# Designing a helical minibinder against a G domain-containing protein

This site asks a binder to satisfy two kinds of chemistry at once: charged arginines and small polar side chains, which are comfortable in water, lie close to a greasy phenylalanine on a loop. The target is a G domain-containing protein from Pseudomonadota, and the binder has 75 residues. All structures and outcomes here are computed, and none has been checked by experiment.

Target sequence: MDAYILIGNANTRKTSVVRSLTGCFNRSVRDIQLQSSKRPQRFYARVGTLQITRTSIDDFIQEVTRSRCEAVVFCLSPTAYKTDLETFPDAQAYVAALRERGWHIKGVAVLGQDGGGVRAPNLRQYTQAPTAPVNVTSRDVRAQFGWL

Starting binder: NMSPSEASYFFEQYDEDPDFMDRQARKHGLTVAQALERFRDDLIGLGRLEQAAEIQHFVDIAKREEAEERAEAQQ

This is the structural model for those sequences.
Amino acid sequence: MDAYILIGNANTRKTSVVRSLTGCFNRSVRDIQLQSSKRPQRFYARVGTLQITRTSIDDFIQEVTRSRCEAVVFCLSPTAYKTDLETFPDAQAYVAALRERGWHIKGVAVLGQDGGGVRAPNLRQYTQAPTAPVNVTSRDVRAQFGWL
Amino acid sequence: NMSPSEASYFFEQYDEDPDFMDRQARKHGLTVAQALERFRDDLIGLGRLEQAAEIQHFVDIAKREEAEERAEAQQ
Repeated sequence: MDAYILIGNANTRKTSVVRSLTGCFNRSVRDIQLQSSKRPQRFYARVGTLQITRTSIDDFIQEVTRSRCEAVVFCLSPTAYKTDLETFPDAQAYVAALRERGWHIKGVAVLGQDGGGVRAPNLRQYTQAPTAPVNVTSRDVRAQFGWL
Repeated sequence: NMSPSEASYFFEQYDEDPDFMDRQARKHGLTVAQALERFRDDLIGLGRLEQAAEIQHFVDIAKREEAEERAEAQQ
């Protein structure tokens, strides 16, 4: 499974950026044309961090698997969900678990200052995201991810 | 009808809580696009035109998603 991740705290515009980036209001399947591919790829797109939507690692893997998509785009908070740190952990724990399951992290966009210590070959930080126009941030993230 | 402080709160909740607009739509018996259109109109009435333009963008997204869902349901 190929994964594309947006990471950000409150007030980083992450929900609005993802909605603009994907054309998905909550959860949807989208066909996305990659620069590296001759045909559109089937993406599972999901708005809202896994933590705030109370989606555990195992529940998320099951949800994505049921979608029968080729790739996924989703959001993480840098930090765990305050009232259940074990079930909804920080971004590093989610990414580590996905990598353990053989998922490939194809891109990480950090909105604002805090990426939760997540590392990836294709990682970029958008420190202006909290105050920039949402369509500008989403355009730049699209370019980073290699989406047409 | 919306006060300036209500509009500021609504915009913060819309942007921070992914389920907020679904709850607003359900509360009023509206689609999400219709709930967003009402909020856009309230922002225009308050002279908050930059915020209203952003909401219009998400009205267009919600309408497109709803039209796609209707088309799939009729197949």

Initially, binder Asp15 and Glu54 form salt bridges with target Arg13, as Glu65 and Glu68 do with target Arg30. Binder Met21, Val32 and Leu36 gather around target Phe25, while Phe58 lies against a target helix.

Every edit is to the binder, and target residues are marked as such. Each mutant is built from and compared with the working design, the best so far.

## Leucine in place of Asp15, glutamate in place of Gln24, methionine in place of His57

The mutant ranks far worse. Asp15 pairs with target Arg13 and hydrogen-bonds to target Ser16, His57 bonds to target Ser20, and Gln24 has no steady partner. Losing those polar links may be costly in this setting, but the mutant cannot be placed reliably.

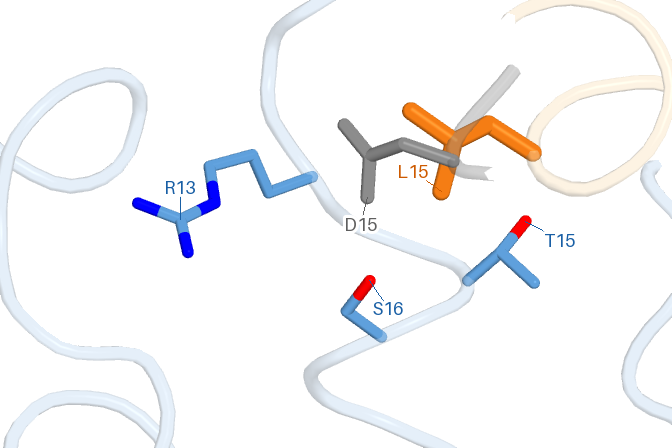
Leucine in place of Asp15 near target Arg13, Thr15 and Ser16, with the old side chain gray, the new orange and target residues blue. In every panel, a dashed line is a polar contact in that particular model; the text follows the consensus of the predictions, so the two can differ.

## Methionine in place of Phe10, glutamate in place of Asp22, valine in place of Ala62

The ranking is essentially unchanged. Val62 and Ile61 gain contact with target Phe25, but Glu22 only grazes target Asn26, where aspartate makes a hydrogen bond, and His57 loses its bond to target Ser20. Position 10 stays off the interface. Gains and losses may cancel, and nothing is kept.

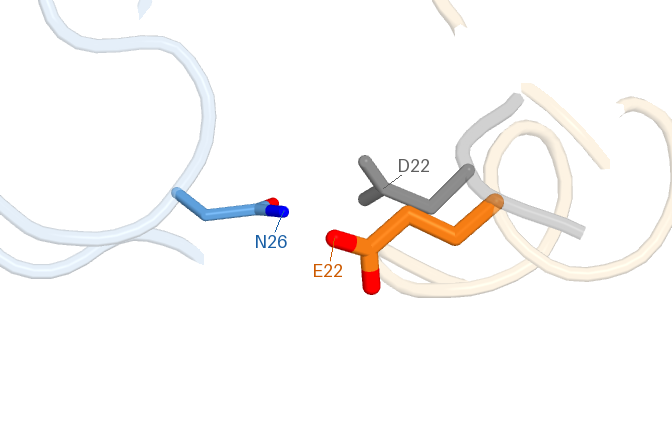
Glutamate in place of Asp22, beside target Asn26.

## Glutamate in place of Leu36, lysine in place of Glu54, leucine in place of Glu68

A far weaker binder is expected, with no dependable pose. The edits put a charge where leucine meets target Phe25, turn a partner of target Arg13 positive, and remove an acid from target Arg30. Any of these could hurt.

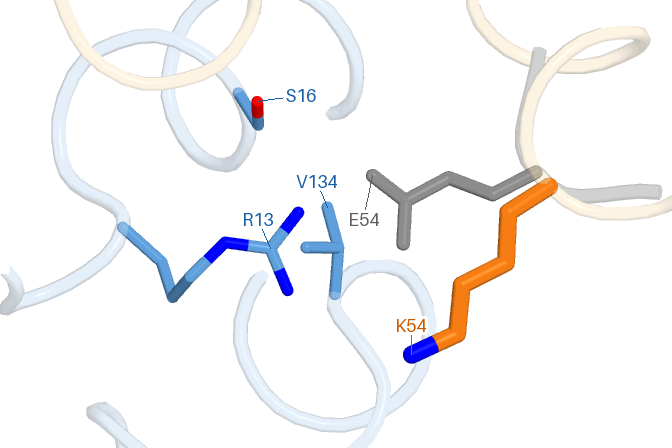
Lysine in place of Glu54, overlaid on the earlier pose near target Arg13, Ser16 and Val134.

## Leucine in place of Asp15, valine in place of Glu54

This pair ranks far worse, and its placement is uncertain. Both acids that pair with target Arg13 become hydrocarbon, which suggests that this arginine needs some compensating charge.

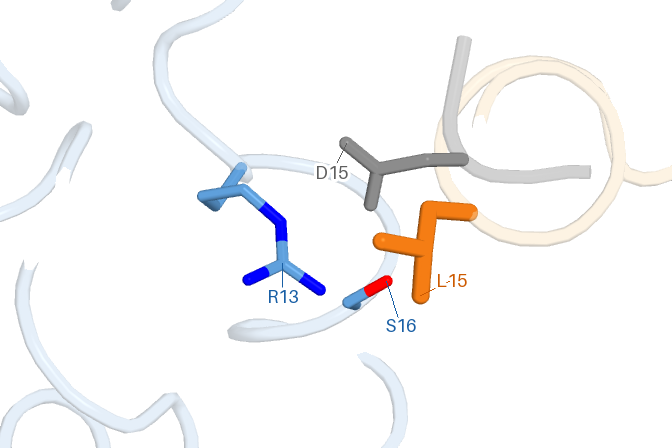
Leucine in place of Asp15, overlaid on the earlier pose near target Arg13 and Ser16.

## Methionine in place of Asp15, glutamine in place of Glu65, aspartate in place of Glu68

The mutant ranks worse. Target Arg13 loses an acidic partner, while the acids facing target Arg30 are respectively neutralized and shortened. Poorer charge pairing is plausible, though there is no trustworthy pose to confirm it.

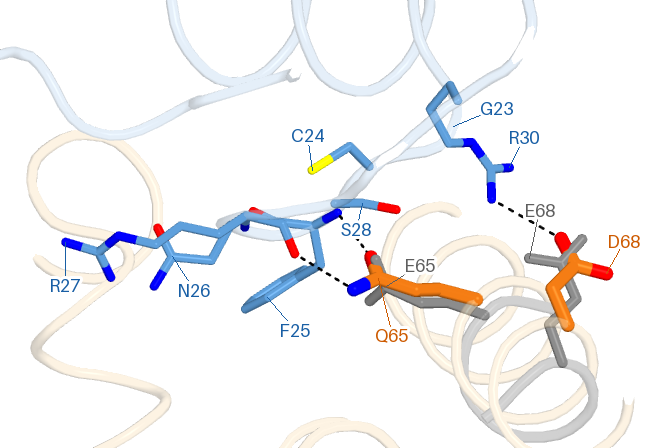
Glutamine in place of Glu65 and aspartate in place of Glu68, near target Phe25, Arg27 and Arg30.

## Glutamate in place of Ser5, phenylalanine in place of Met21, alanine in place of Arg64

Predicted binding is far weaker, and the complex is poorly defined. Of the original residues, only Met21 in helix 2 has a steady partner, target Phe25. One aromatic ring can pack well against another, so the contacts do not explain the drop.

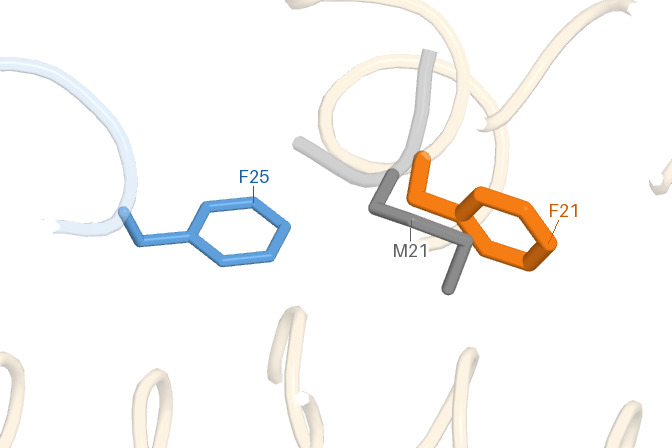
Phenylalanine in place of Met21, beside target Phe25.

## Threonine in place of Tyr14, methionine in place of His57, arginine in place of Lys63

This mutant ranks better and becomes the working design. In helix 4, Met57 rests against target Ser20, replacing histidine's hydrogen bond. Thr14, like the tyrosine, only brushes the target, and position 63 makes no steady contact.

Elsewhere, Ile61 gains packing with target Arg19 and Cys24, and Glu54 bonds to target Ser16. Phe58 leaves target Ser20, and Asp15 loses both its salt bridge and its bond to target Ser16. The benefit may come from helix 4 settling differently, but no single edit can be credited.

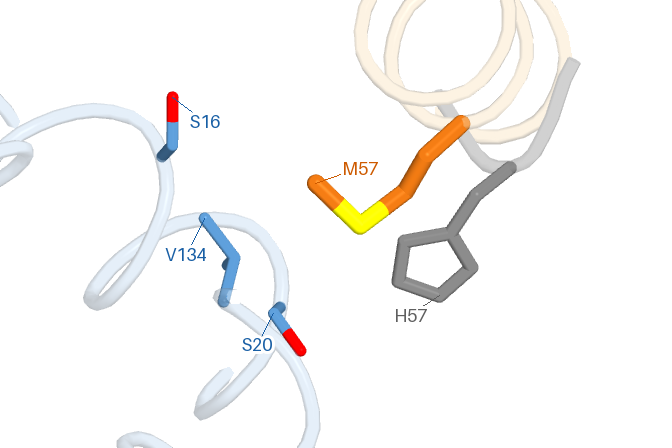
Methionine in place of His57, near target Ser16, Ser20 and Val134.

## Leucine in place of Asp15, phenylalanine in place of Met21, arginine in place of Ala71

A stronger binder is expected, and all three edits carry forward. Leu15 keeps a backbone hydrogen bond to target Thr15 and packs there instead of against target Arg13. Phe21 reaches target Phe25, which Met21 no longer steadily touches. Arg71 has no partner.

Asp19 also gains a salt bridge with target Arg27, Pro18 trades target Val47 for Asn26, and Met57 reaches target Val134, while Glu16 loses target Ala10 and Lys14.

Leu15 and Phe21 both appear in earlier mutants that rank far worse, so context matters. Leucine may be affordable now because Asp15 has already given up its salt bridge.

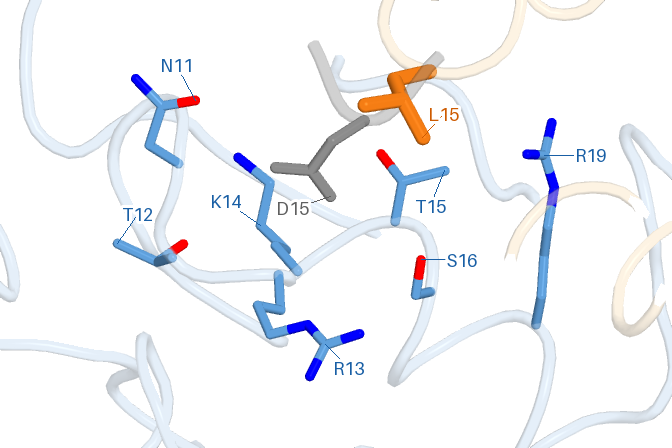
Leucine in place of Asp15, near target Arg13, Thr15 and Ser16.

## Glutamate in place of Asp22, threonine in place of Val32

The pair ranks better and joins the working design. Glu22, one carbon longer than aspartate, keeps the hydrogen bond to target Asn26 and adds packing against target Phe25 and Asn26. Thr32, shaped much like valine, preserves helix 3's contact with target Phe25. The added packing may explain the gain, although neither edit is tested alone and the earlier mutant containing Glu22 shows no benefit.

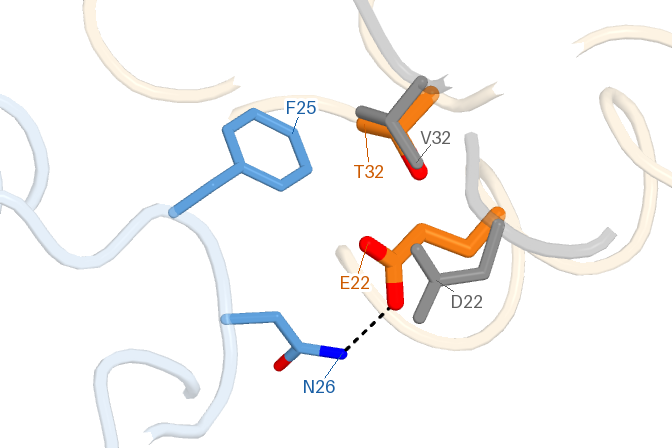
Glutamate in place of Asp22 and threonine in place of Val32, beside target Phe25 and Asn26.

## Asparagine in place of Asp19, tyrosine in place of Met57

The result ranks far worse. Asn19 hydrogen-bonds to target Asn26 and Arg27 but, being neutral, cannot keep the salt bridge. Tyr57 packs and bonds at target Ser20, abandoning methionine's contacts with target Ser16 and Val134. The new hydrogen bonds apparently do not repay these losses.

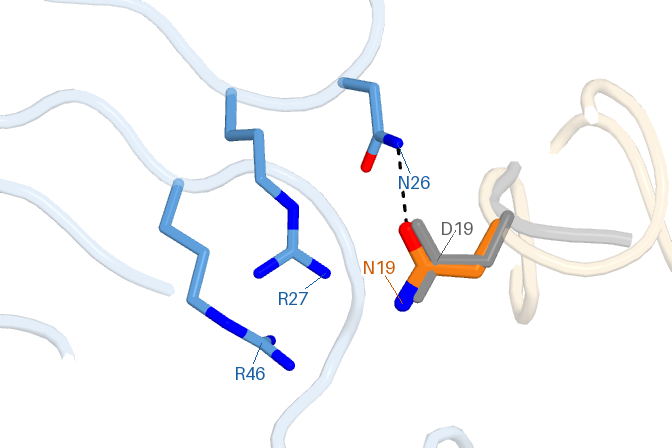
Asparagine in place of Asp19, near target Asn26, Arg27 and Arg46.

## Methionine in place of Glu54, glutamine in place of Glu65

This mutant ranks about level with the working design and is not adopted. Met54 gives up the salt bridge to target Arg13 and only skims target Ser16. Gln65 loses target Arg30 and Cys24 but hydrogen-bonds to the backbone of target Arg27 as well as Phe25. Both salt bridges seem dispensable here, perhaps because backbone bonding compensates.

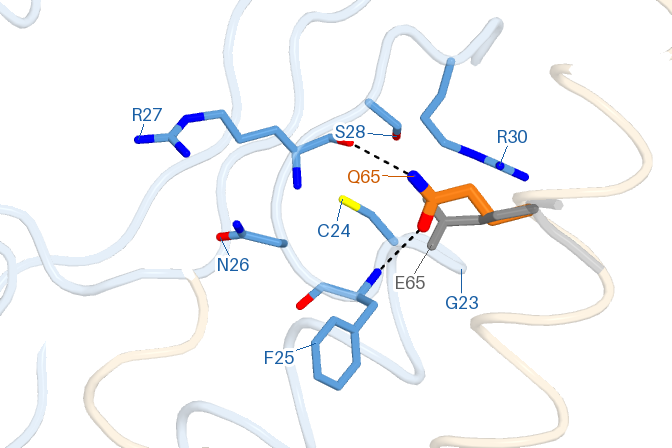
Glutamine in place of Glu65, near target Phe25, Arg27 and Arg30.

## Histidine in place of Met57, methionine in place of Glu65

Binding is predicted to be far weaker. His57 loses the packing against target Ser16 and Val134 and hardly reaches target Ser20. Met65 still touches target Cys24 but forms neither the salt bridge nor the backbone hydrogen bond. Glutamine retains that bond, hinting at its value, though position 57 could equally be responsible.

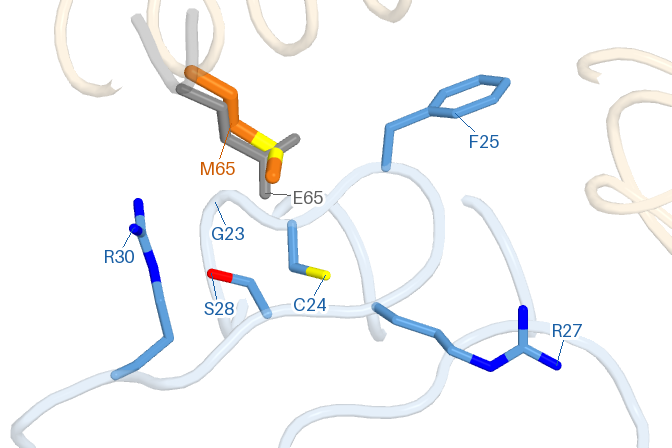
Methionine in place of Glu65, near target Cys24, Phe25 and Arg30.

## Arginine in place of Leu15, serine in place of Pro18, histidine in place of Ile61

The mutant ranks far worse and finds no convincing position. Three nonpolar contacts turn polar or charged: Leu15 against target Thr15, Pro18 against target Asn26 and Gly48, and Ile61 against target Arg19 and Gly23 through Phe25. Lost packing is a likely cause.

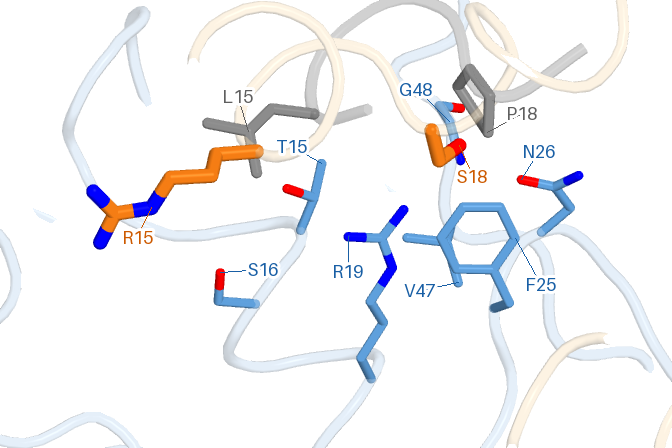
Serine in place of Pro18 and arginine in place of Leu15, near target Thr15, Asn26 and Gly48.

## Serine in place of Pro18, methionine in place of Thr32, glutamine in place of Phe58

A much weaker binder is expected, its geometry unresolved. Phe58 spans target Ser16, Arg19 and Phe25 with a broad face that glutamine lacks. Losing proline's ring or lengthening residue 32 beside target Phe25 may also contribute.

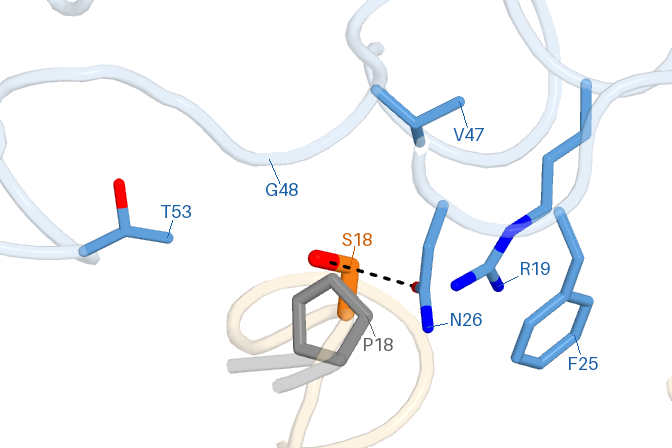
Serine in place of Pro18, near target Arg19, Asn26 and Gly48.

## Glutamate in place of Asp19, glutamine in place of Met57, tryptophan in place of Phe58

This combination ranks far worse. Trp58 touches the same residues as phenylalanine, and Glu19 keeps the bridge to target Arg27 but loses target Asn26. Gln57 makes no steady contact, and Glu54 parts from target Arg13. A large drop again accompanies methionine's removal, suggesting that its flexible, nonpolar chain suits this spot.

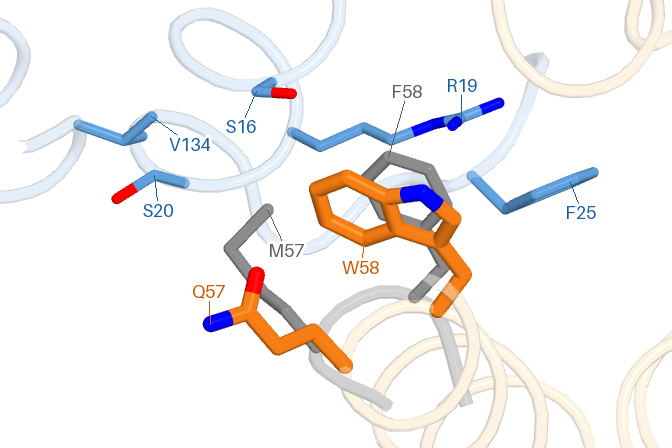
Tryptophan in place of Phe58 and glutamine in place of Met57, near target Ser16, Phe25 and Val134.

## Alanine in place of Pro18, methionine in place of Glu54, valine in place of Phe58

The prediction is for far weaker binding, with no reliable arrangement. Met54 is tolerated alongside Gln65, so suspicion falls on the smaller side chains at 18 and 58, which probably cover less of the target.

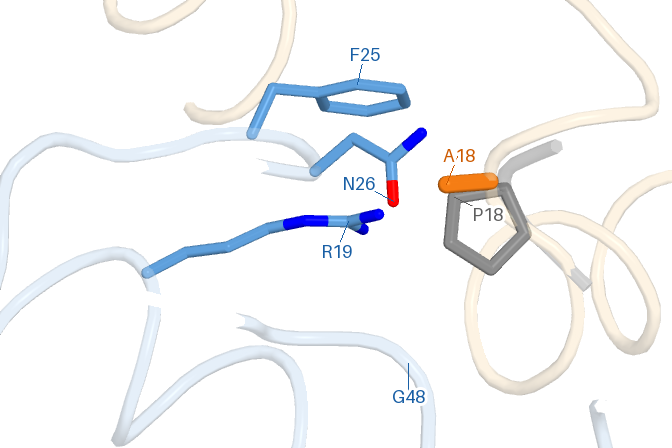
Alanine in place of Pro18, overlaid on the earlier pose near target Asn26 and Gly48.

## Proline in place of Leu15, glycine in place of Asp19, phenylalanine in place of Glu68

The mutant ranks far worse, and its contacts cannot be read with confidence. The edits remove acids that pair with target Arg27 and Arg30. Proline and glycine also tend to destabilize helices, and proline may disturb the backbone bond to target Thr15.

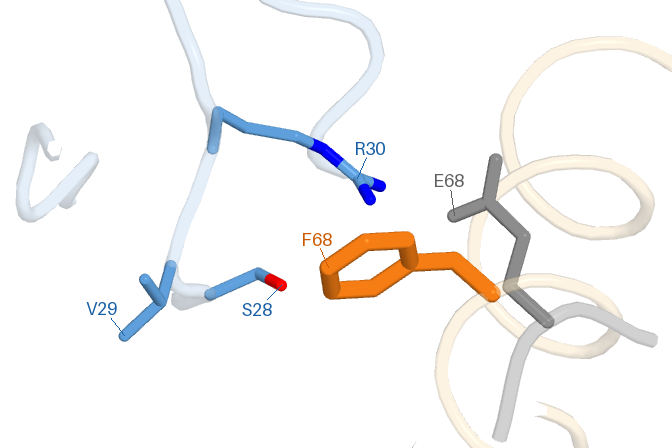
Phenylalanine in place of Glu68, near target Ser28, Val29 and Arg30.

## The final design

The best design is the mutant that adds Glu22 and Thr32 to the inherited Thr14, Leu15, Phe21, Met57, Arg63 and Arg71. It ranks far better than the start, and its interface is confidently predicted.

Final binder: NMSPSEASYFFEQTLEDPDFFERQARKHGLTTAQALERFRDDLIGLGRLEQAAEIQMFVDIARREEAEERREAQQ

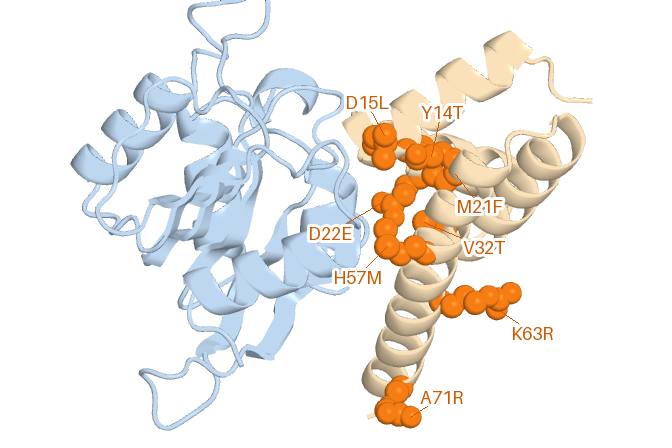
The final complex, with the target pale blue, the binder pale orange and side chains that differ from the start as orange spheres.

## What this target wants

The predictions favor surrounding target Phe25 with largely nonpolar surface, supplied by binder Phe21, Thr32, Leu36, Phe58, Ile61 and the stem of Glu22. They also favor leucine at 15, proline at 18, and a flexible methionine at 57 reaching target Ser16 and Val134.

Around this packing, they favor Asp19 and Glu22 bonding to target Asn26, acids at 19 and 68 facing target Arg27 and Arg30, and a side chain at 65 that can hydrogen-bond to the target loop's backbone. The charges at 54 and 65 appear negotiable.

They disfavor shrinking Pro18 or Phe58, making Leu36, Met57 or Ile61 polar, and stripping both starting acids from target Arg13 at once. Because every mutant combines edits, these preferences are inferences, and an edit's value can change with its neighbors.